A nanobody against a bacterial VRR-NUC protein

The target was a bacterial VRR-NUC domain-containing protein. Its site was mostly helical, mixing hydrophobic side chains with polar and charged ones.

Target sequence: MSVPIIPTEHQEQSLVIQYCNLRKIPIFHIPNGSYKSLTARIKSKKEGLKAGVPDLMIPVAKGNYHGLFIEMKRVKNSKVSVQQLKWIELLNKQGYKAIVCYGSSAAIKEIEEYIKEK

Starting nanobody: QWQLVESGGGLVQAGGSLRLSCTASGFTVSNYVSGWYRQTAGNEREWVAAILPEGMTYYADSVKGRFTISRDNAKNTVYLQMNSLKPEDTAVYYCAAVIRVGPSQFKFKQYWGQGTPVTVSS

The two are predicted to dock like this:
């Protein structure tokens, strides 16, 4: 059966990482709390994991921005949390570009526009 | 093992066309981001085009409107159709794919073909 499935947020994020790797655009993932066990959750929080921090960071300065943060959301049935909005506001105030992208296509478009900025 | 093999390169007159093929073995190419790079002597490889699993395509500005990347999933093959070729397009063209190499980590490895040379004469 070949029914189209809306990709998960993780699948969309993985496509963005794959694209950037192919394209040779520096990018890294910021872990954000999908835990396998209670022990892993406690350890991650003690190591500085913060709820709501954007999923992806491109550490390339462009124009007046010090870098690009992306909060990945799947195309449908996704919401941006209050904590995510607070982090996005903070990052933008500090001279980063921080945006929400719904799906890998939107994220790749924003990344390409960002990288072209002088 | 996982392999990418390019073909279709050659000598062509300026203004002409050429289609490059990249056949994957050992994995299903449509599950991954793949694309093309090119390299002239003495320079770093330059990105040319990319195609995503769902079929979205992306191009370097220098080839936009002239080159088209596509994929035939039944043949496990990625193509680069190069039209309106210029002498500046002369290069060795490499197929690349980004493969996930870890079960639960964002760990990826980029695989390359051996390249297919293209020469565009004036």
């Amino acid at each position: 059966m070949s029914v189209p499935i809306i990709p998960t947020e993780h699948q969309e994020q993985s496509l963005v990482i794959q694209y950037c790797n192919l394209r040779k655009i520096p990018i890294f993932h910021i872990p954000n709390g999908s835990y396998k066990s209670l022990t892993a959750r406690i350890k991650s929080k003690k190591e500085g994991l913060k709820a709501g921090v954007p999923d992806l960071m491109i550490p390339v300065a462009k124009g007046n921005y010090h870098g690009l943060f992306i909060e990945m959301k799947r195309v449908k049935n996704s919401k941006v949390s209050v904590q995510q909005l607070k982090w996005i506001e903070l990052l933008n105030k500090q001279g980063y570009k921080a945006i929400v992208c719904y799906g890998s296509s939107a994220a790749i478009k924003e990344i390409e526009e960002y990288i072209k900025e002088k | 093992q996982w392999q990418l093999v390019e073909s279709g390169g050659g000598l062509v007159q300026a203004g002409g066309s050429l289609r490059l093929s990249c056949t994957a073995s050992g994995f299903t190419v449509s599950n991954y981001v793949s694309g093309w790079y090119r390299q002239t002597a003495g320079n770093e490889r330059e990105w040319v085009a990319a195609i995503l699993p769902e079929g979205m395509t992306y191009y370097a500005d220098s080839v936009k409107g002239r080159f088209t990347i596509s994929r035939d999933n039944a043949k496990n093959t990625v193509y680069l159709q190069m039209n309106s070729l210029k002498p500046e397009d002369t290069a060795v063209y490499y197929c690349a794919a980004v493969i996930r190499v870890g079960p639960s980590q964002f760990k990826f490895k980029q695989y390359w073909g051996q390249g297919t040379p293209v020469t565009v004469s004036s």

Numbering ran sequentially along each chain, with no antibody scheme. All structures and outcomes were computed, and none was checked by experiment.

The first candidate put phenylalanine in place of Leu52, which grazed the target's Tyr19 and Ile108, and serine in place of Phe108, a CDR3 residue resting on target Ile17 and Gln18. It badly underperformed the start in silico and could not be placed reliably. Crowding at 52 or the missing ring at 108 may have been responsible.

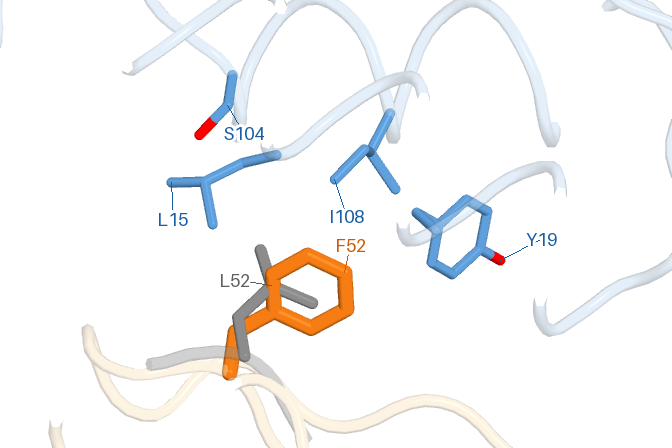
Phenylalanine (orange) in place of Leu52 (gray), with target Leu15, Tyr19, Ser104 and Ile108 (blue). Each close-up shows one of several predicted models, with close polar atoms joined by dashes; the text follows the consensus of the predictions, so the two can differ.

Next came leucine in place of Val33, a CDR1 residue that lay against target Gln18, Tyr19 and Leu22 and made a backbone hydrogen bond to Gln18. It was predicted to bind far worse. No dependable complex emerged, suggesting little room for a longer side chain.

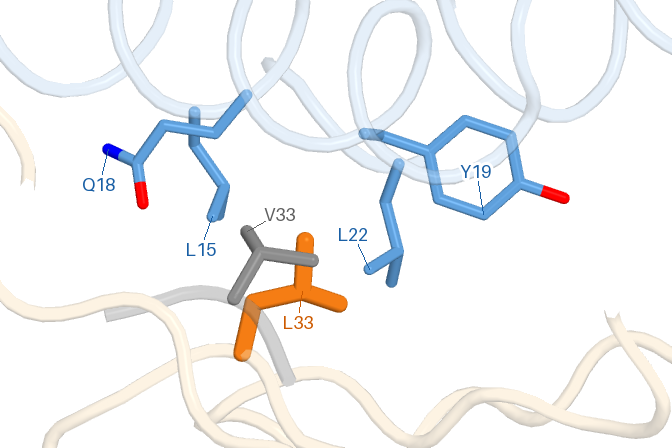
Leucine in place of Val33, with target Gln18, Tyr19 and Leu22.

The third candidate paired asparagine in place of Ser34, which brushed target Leu22, with histidine in place of Phe108, over target Ile17 and Gln18. It was far inferior by the score, and its position was uncertain. A more polar ring may have suited Ile17 poorly, though neither mutation was tested alone.

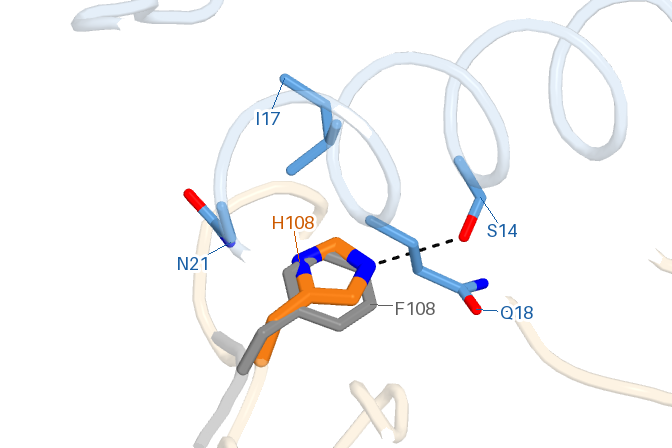
Histidine in place of Phe108, with target Ile17 and Gln18.

Leucine in place of Ala50, leucine in place of Val98 and threonine in place of Phe108 came together. On the target, Ala50 had met Tyr19; Val98 had met Gln18, Asn21 and Leu22; and Phe108 had covered Ile17 and Gln18. The trio was predicted to destabilize the complex severely. No clear arrangement formed, perhaps because two snug positions grew while another shrank.

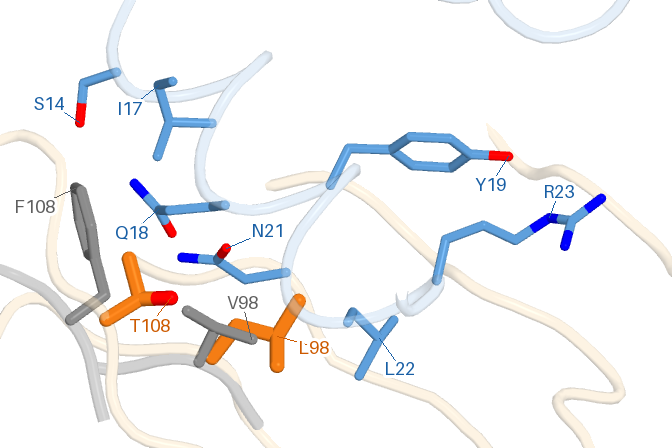
Leucine in place of Val98 and threonine in place of Phe108, overlaid on the starting pose, with target Ile17, Gln18 and Leu22.

Then came asparagine in place of Tyr32, tyrosine in place of Ala96 and methionine in place of Ala97. Tyr32 had skimmed target Gln18, and both alanines Leu22. This candidate underperformed heavily in silico, with no trustworthy placement. Such faint contacts did not explain the loss.

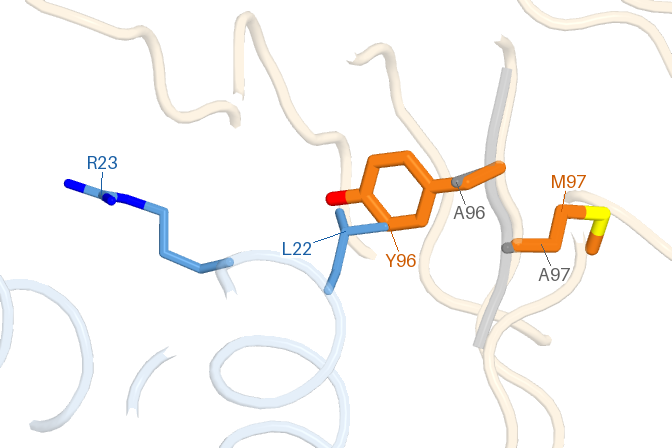
Tyrosine and methionine in place of Ala96 and Ala97, overlaid on the starting pose, with target Leu22 and Arg23.

A lone mutation followed, histidine in place of Val98, facing target Gln18, Asn21 and Leu22. Predicted binding was much worse, and the interface was left undefined. A polar ring probably fitted badly where compact valine had sat.

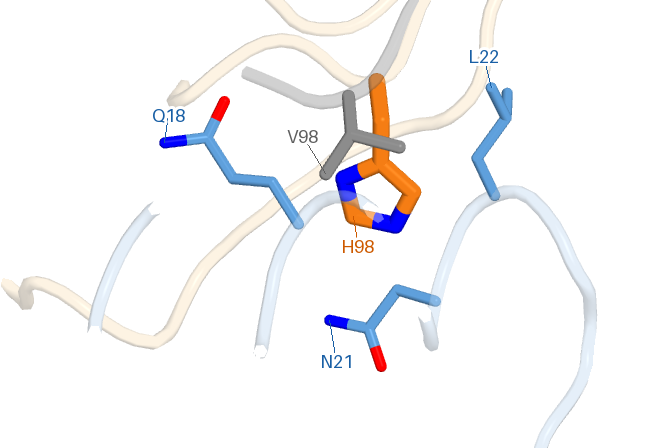
Histidine in place of Val98, with target Gln18, Asn21 and Leu22.

Phenylalanine in place of Val98 offered those same neighbours a hydrophobic ring. By the score it was far inferior, again without a settled orientation. Taken with histidine, this pointed to size or shape as the difficulty.

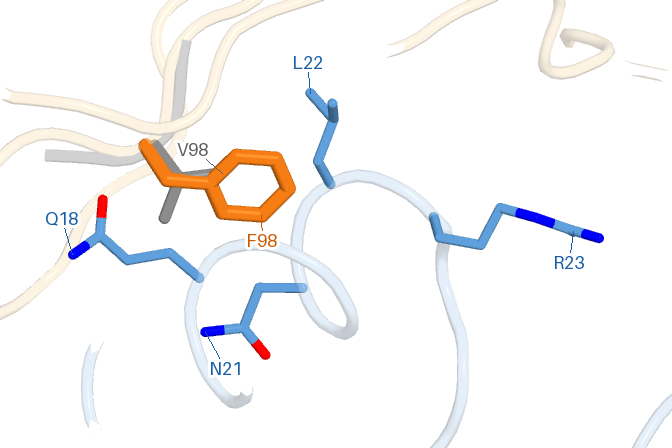
Phenylalanine in place of Val98, overlaid on the starting pose, with target Gln18, Asn21 and Leu22.

The next candidate carried threonine in place of Val33, tyrosine in place of Ser34 and glycine in place of Pro103. Val33 had contacted target Gln18, Tyr19 and Leu22, Ser34 had grazed Leu22, and Pro103 had no lasting partner. It outperformed the start in silico and became the running best. Thr33 hydrogen-bonded to Gln18 and kept Leu22, the other two positions added no contacts, and binder Leu52 settled against target Leu15 and Tyr19. Threonine, shaped like valine but bearing a hydroxyl, plausibly suited this partly polar spot, though its share was not isolated.

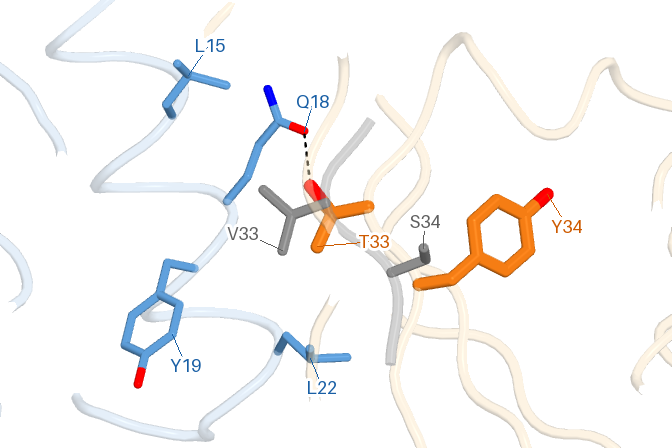
Threonine and tyrosine in place of Val33 and Ser34, with target Gln18, Tyr19 and Leu22.

On that background came arginine in place of Leu52, the CDR2 residue now against target Leu15 and Tyr19. It was predicted to destabilize the complex greatly. No reliable fit appeared, likely because a long, charged side chain clashed with this hydrophobic patch.

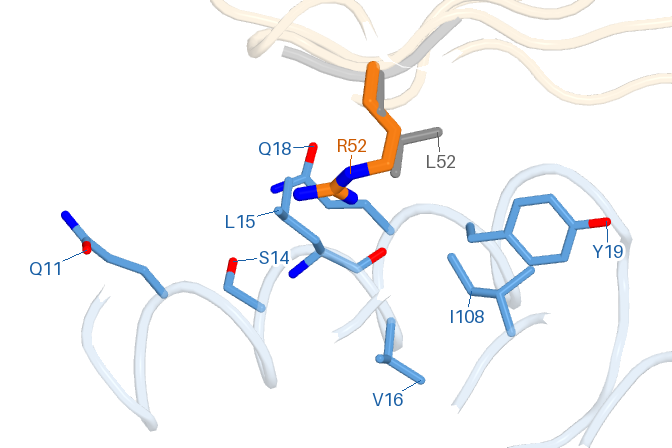
Arginine in place of Leu52, overlaid on the earlier pose, with target Leu15 and Tyr19.

Glutamine in place of Thr33, phenylalanine in place of Val98 and asparagine in place of Phe108 then altered residues surrounding target Gln18. The candidate was far inferior to the running best by the score, and could not be positioned with confidence. Added bulk at 33 or 98, or the lost ring at 108, could each have contributed.

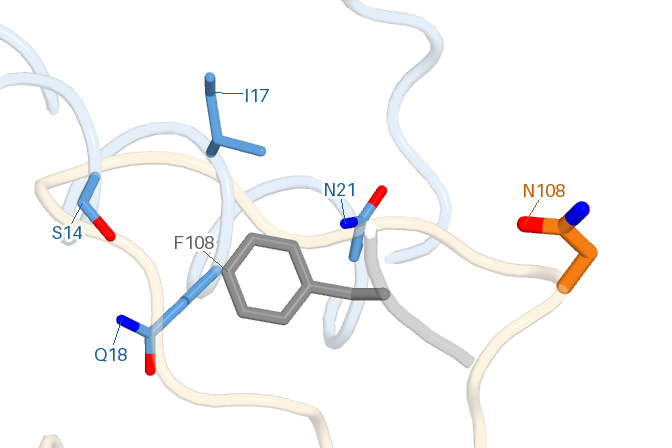
Asparagine in place of Phe108, overlaid on the earlier pose, with target Ile17 and Gln18.

Asparagine in place of Tyr58 came with glutamate in place of Gln105. Tyr58, in CDR2, had lain against target Tyr19 and Ile108 and hydrogen-bonded to Ser105, while Gln105 had brushed target His10 and Ser14. The pair was predicted to bind worse. Asn58 touched and hydrogen-bonded to Tyr19 but lost the other partners, and Glu105 held nothing steadily. Binder Leu52 and Met56 picked up Ile108, with Met56 also meeting Ser105, while binder Trp112 left target Lys24. The rearrangement apparently did not repay the losses.

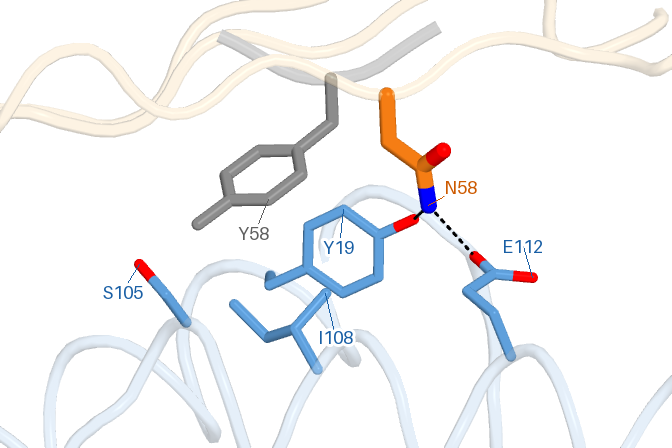
Asparagine in place of Tyr58, with target Tyr19, Ser105 and Ile108.

Glutamate in place of Tyr58 brought a charge to the same contact with target Tyr19 and Ile108. In silico it underperformed by a wide margin, yielding no convincing complex. Losing the ring probably hurt, and repulsion from nearby target Glu112 may have added to it.

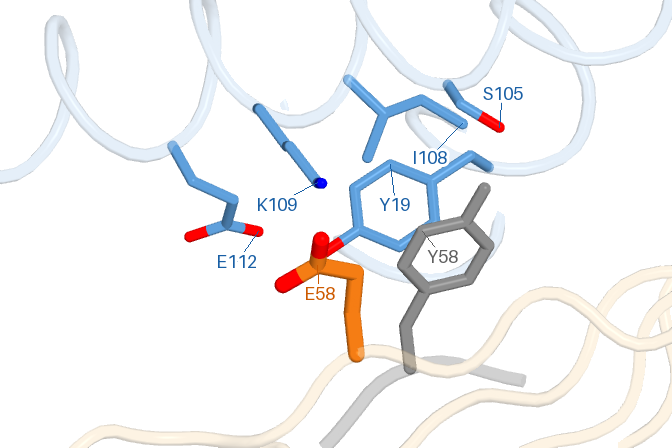
Glutamate in place of Tyr58, with target Tyr19, Ile108 and Glu112.

Arginine in place of Met56 changed a CDR2 residue that had scarcely reached target Ser105. The mutation was predicted to stabilize the complex and joined the running best. Arg56 lay along Ser105 and hydrogen-bonded to it and to Ser104. Binder Tyr37 gained a hydrogen bond to the target's Arg23 backbone, while Leu52 lost target Leu15. Arginine's reach and hydrogen-bond donors likely suited the serine pair.

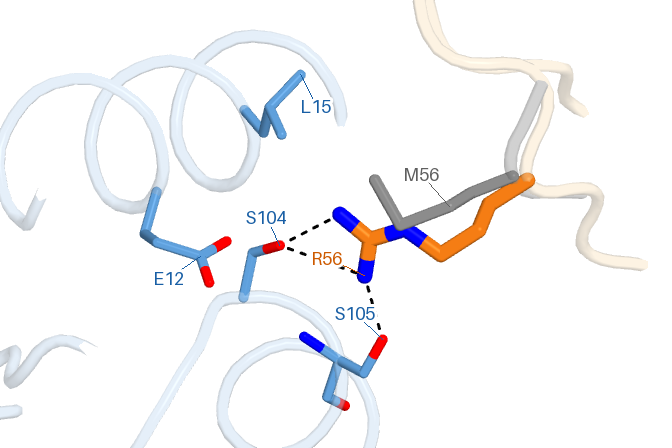
Arginine in place of Met56, with target Ser104 and Ser105.

Leucine in place of Tyr32 was combined with threonine in place of Gln110. Tyr32 had skimmed target Gln18, and Gln110, in CDR3, had hydrogen-bonded to the backbone of target Asn21 and Leu22. This candidate was superior by the score, and both mutations were kept. Leu32 remained marginal and Thr110 retained only the Asn21 bond. Binder Tyr37 lost its bond to Arg23, and Val98 its contact with Asn21. These contacts did not explain the gain.

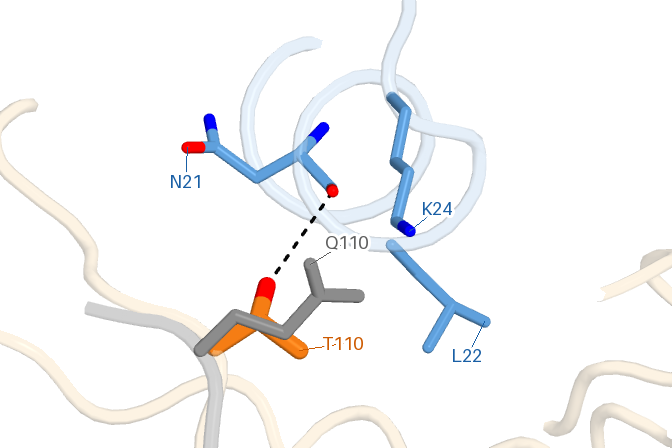
Threonine in place of Gln110, with target Asn21, Leu22 and Lys24.

Another candidate had proline in place of Asn31, serine in place of Arg56 and tyrosine in place of Phe108. On the target, Asn31 had grazed Gln18, Arg56 had held the serine pair, and Phe108 had covered Ile17, Gln18 and Asn21. It underperformed the running best in silico. Tyr108 kept Ile17 and Gln18 and hydrogen-bonded to target Ser14, but Pro31 and Ser56 found no steady partners. Losing arginine's bonds was a plausible cause, though not an isolated one.

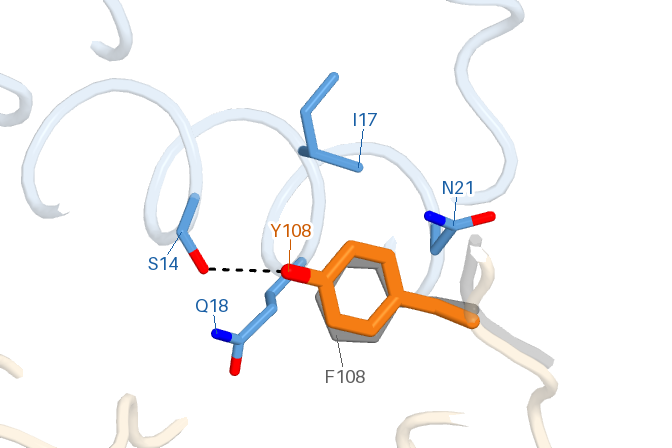
Tyrosine in place of Phe108, with target Ser14, Ile17 and Gln18.

Tyrosine in place of Arg56, at the serine pair, came with threonine in place of Phe106, whose ring had spanned target His10, Gln13, Ser14, Ile17 and His29. This candidate was predicted to bind far worse. Tyr56 only brushed the serines and Leu15, and Thr106 made no lasting contact. Binder Leu52 and Val98 regained Leu15 and Asn21, while Tyr37 lost target Lys24. Giving up both the hydrogen bonds and a broad aromatic contact probably outweighed those gains.

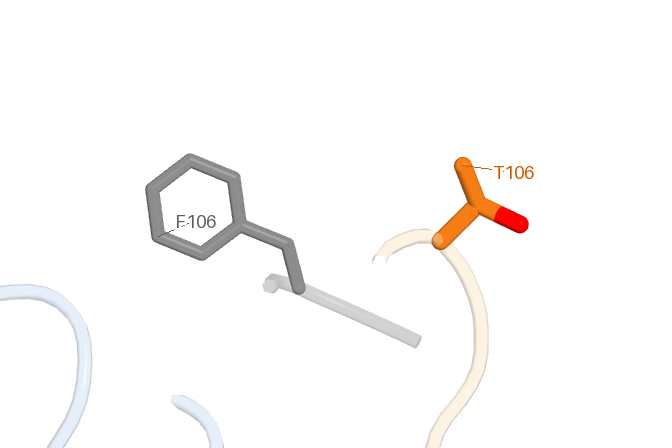
Threonine in place of Phe106, with the earlier binder overlaid on the new pose.

The overall best therefore carried Leu32, Thr33, Tyr34, Arg56, Gly103 and Thr110. It far outperformed the start in silico, with a confidently predicted interface.

Final nanobody: QWQLVESGGGLVQAGGSLRLSCTASGFTVSNLTYGWYRQTAGNEREWVAAILPEGRTYYADSVKGRFTISRDNAKNTVYLQMNSLKPEDTAVYYCAAVIRVGGSQFKFKTYWGQGTPVTVSS

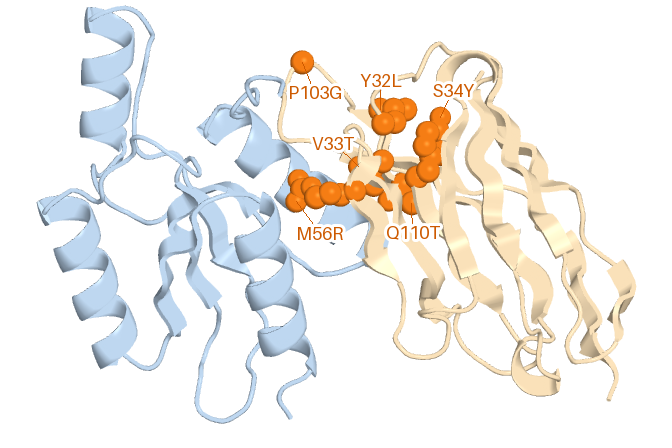
The final complex, with the target pale blue, the binder pale orange and side chains differing from the start as orange spheres.

The predictions favored a close fit along the target helix bearing Gln18, Tyr19 and Leu22. On the binder, that meant compact, branched residues at 33 and 98, leucine at 52, and aromatic rings at 58 and probably at 106 and 108, which changed only alongside other positions. Around these, Arg56 bonded to the target's serine pair, Thr110 and framework Tyr37 bonded to its backbone, and Asp61 formed a salt bridge with its Lys116. The predictions argued against extra bulk at 33 or 98, arginine at 52, glutamate at 58, and trading the interface's aromatic rings for small polar side chains.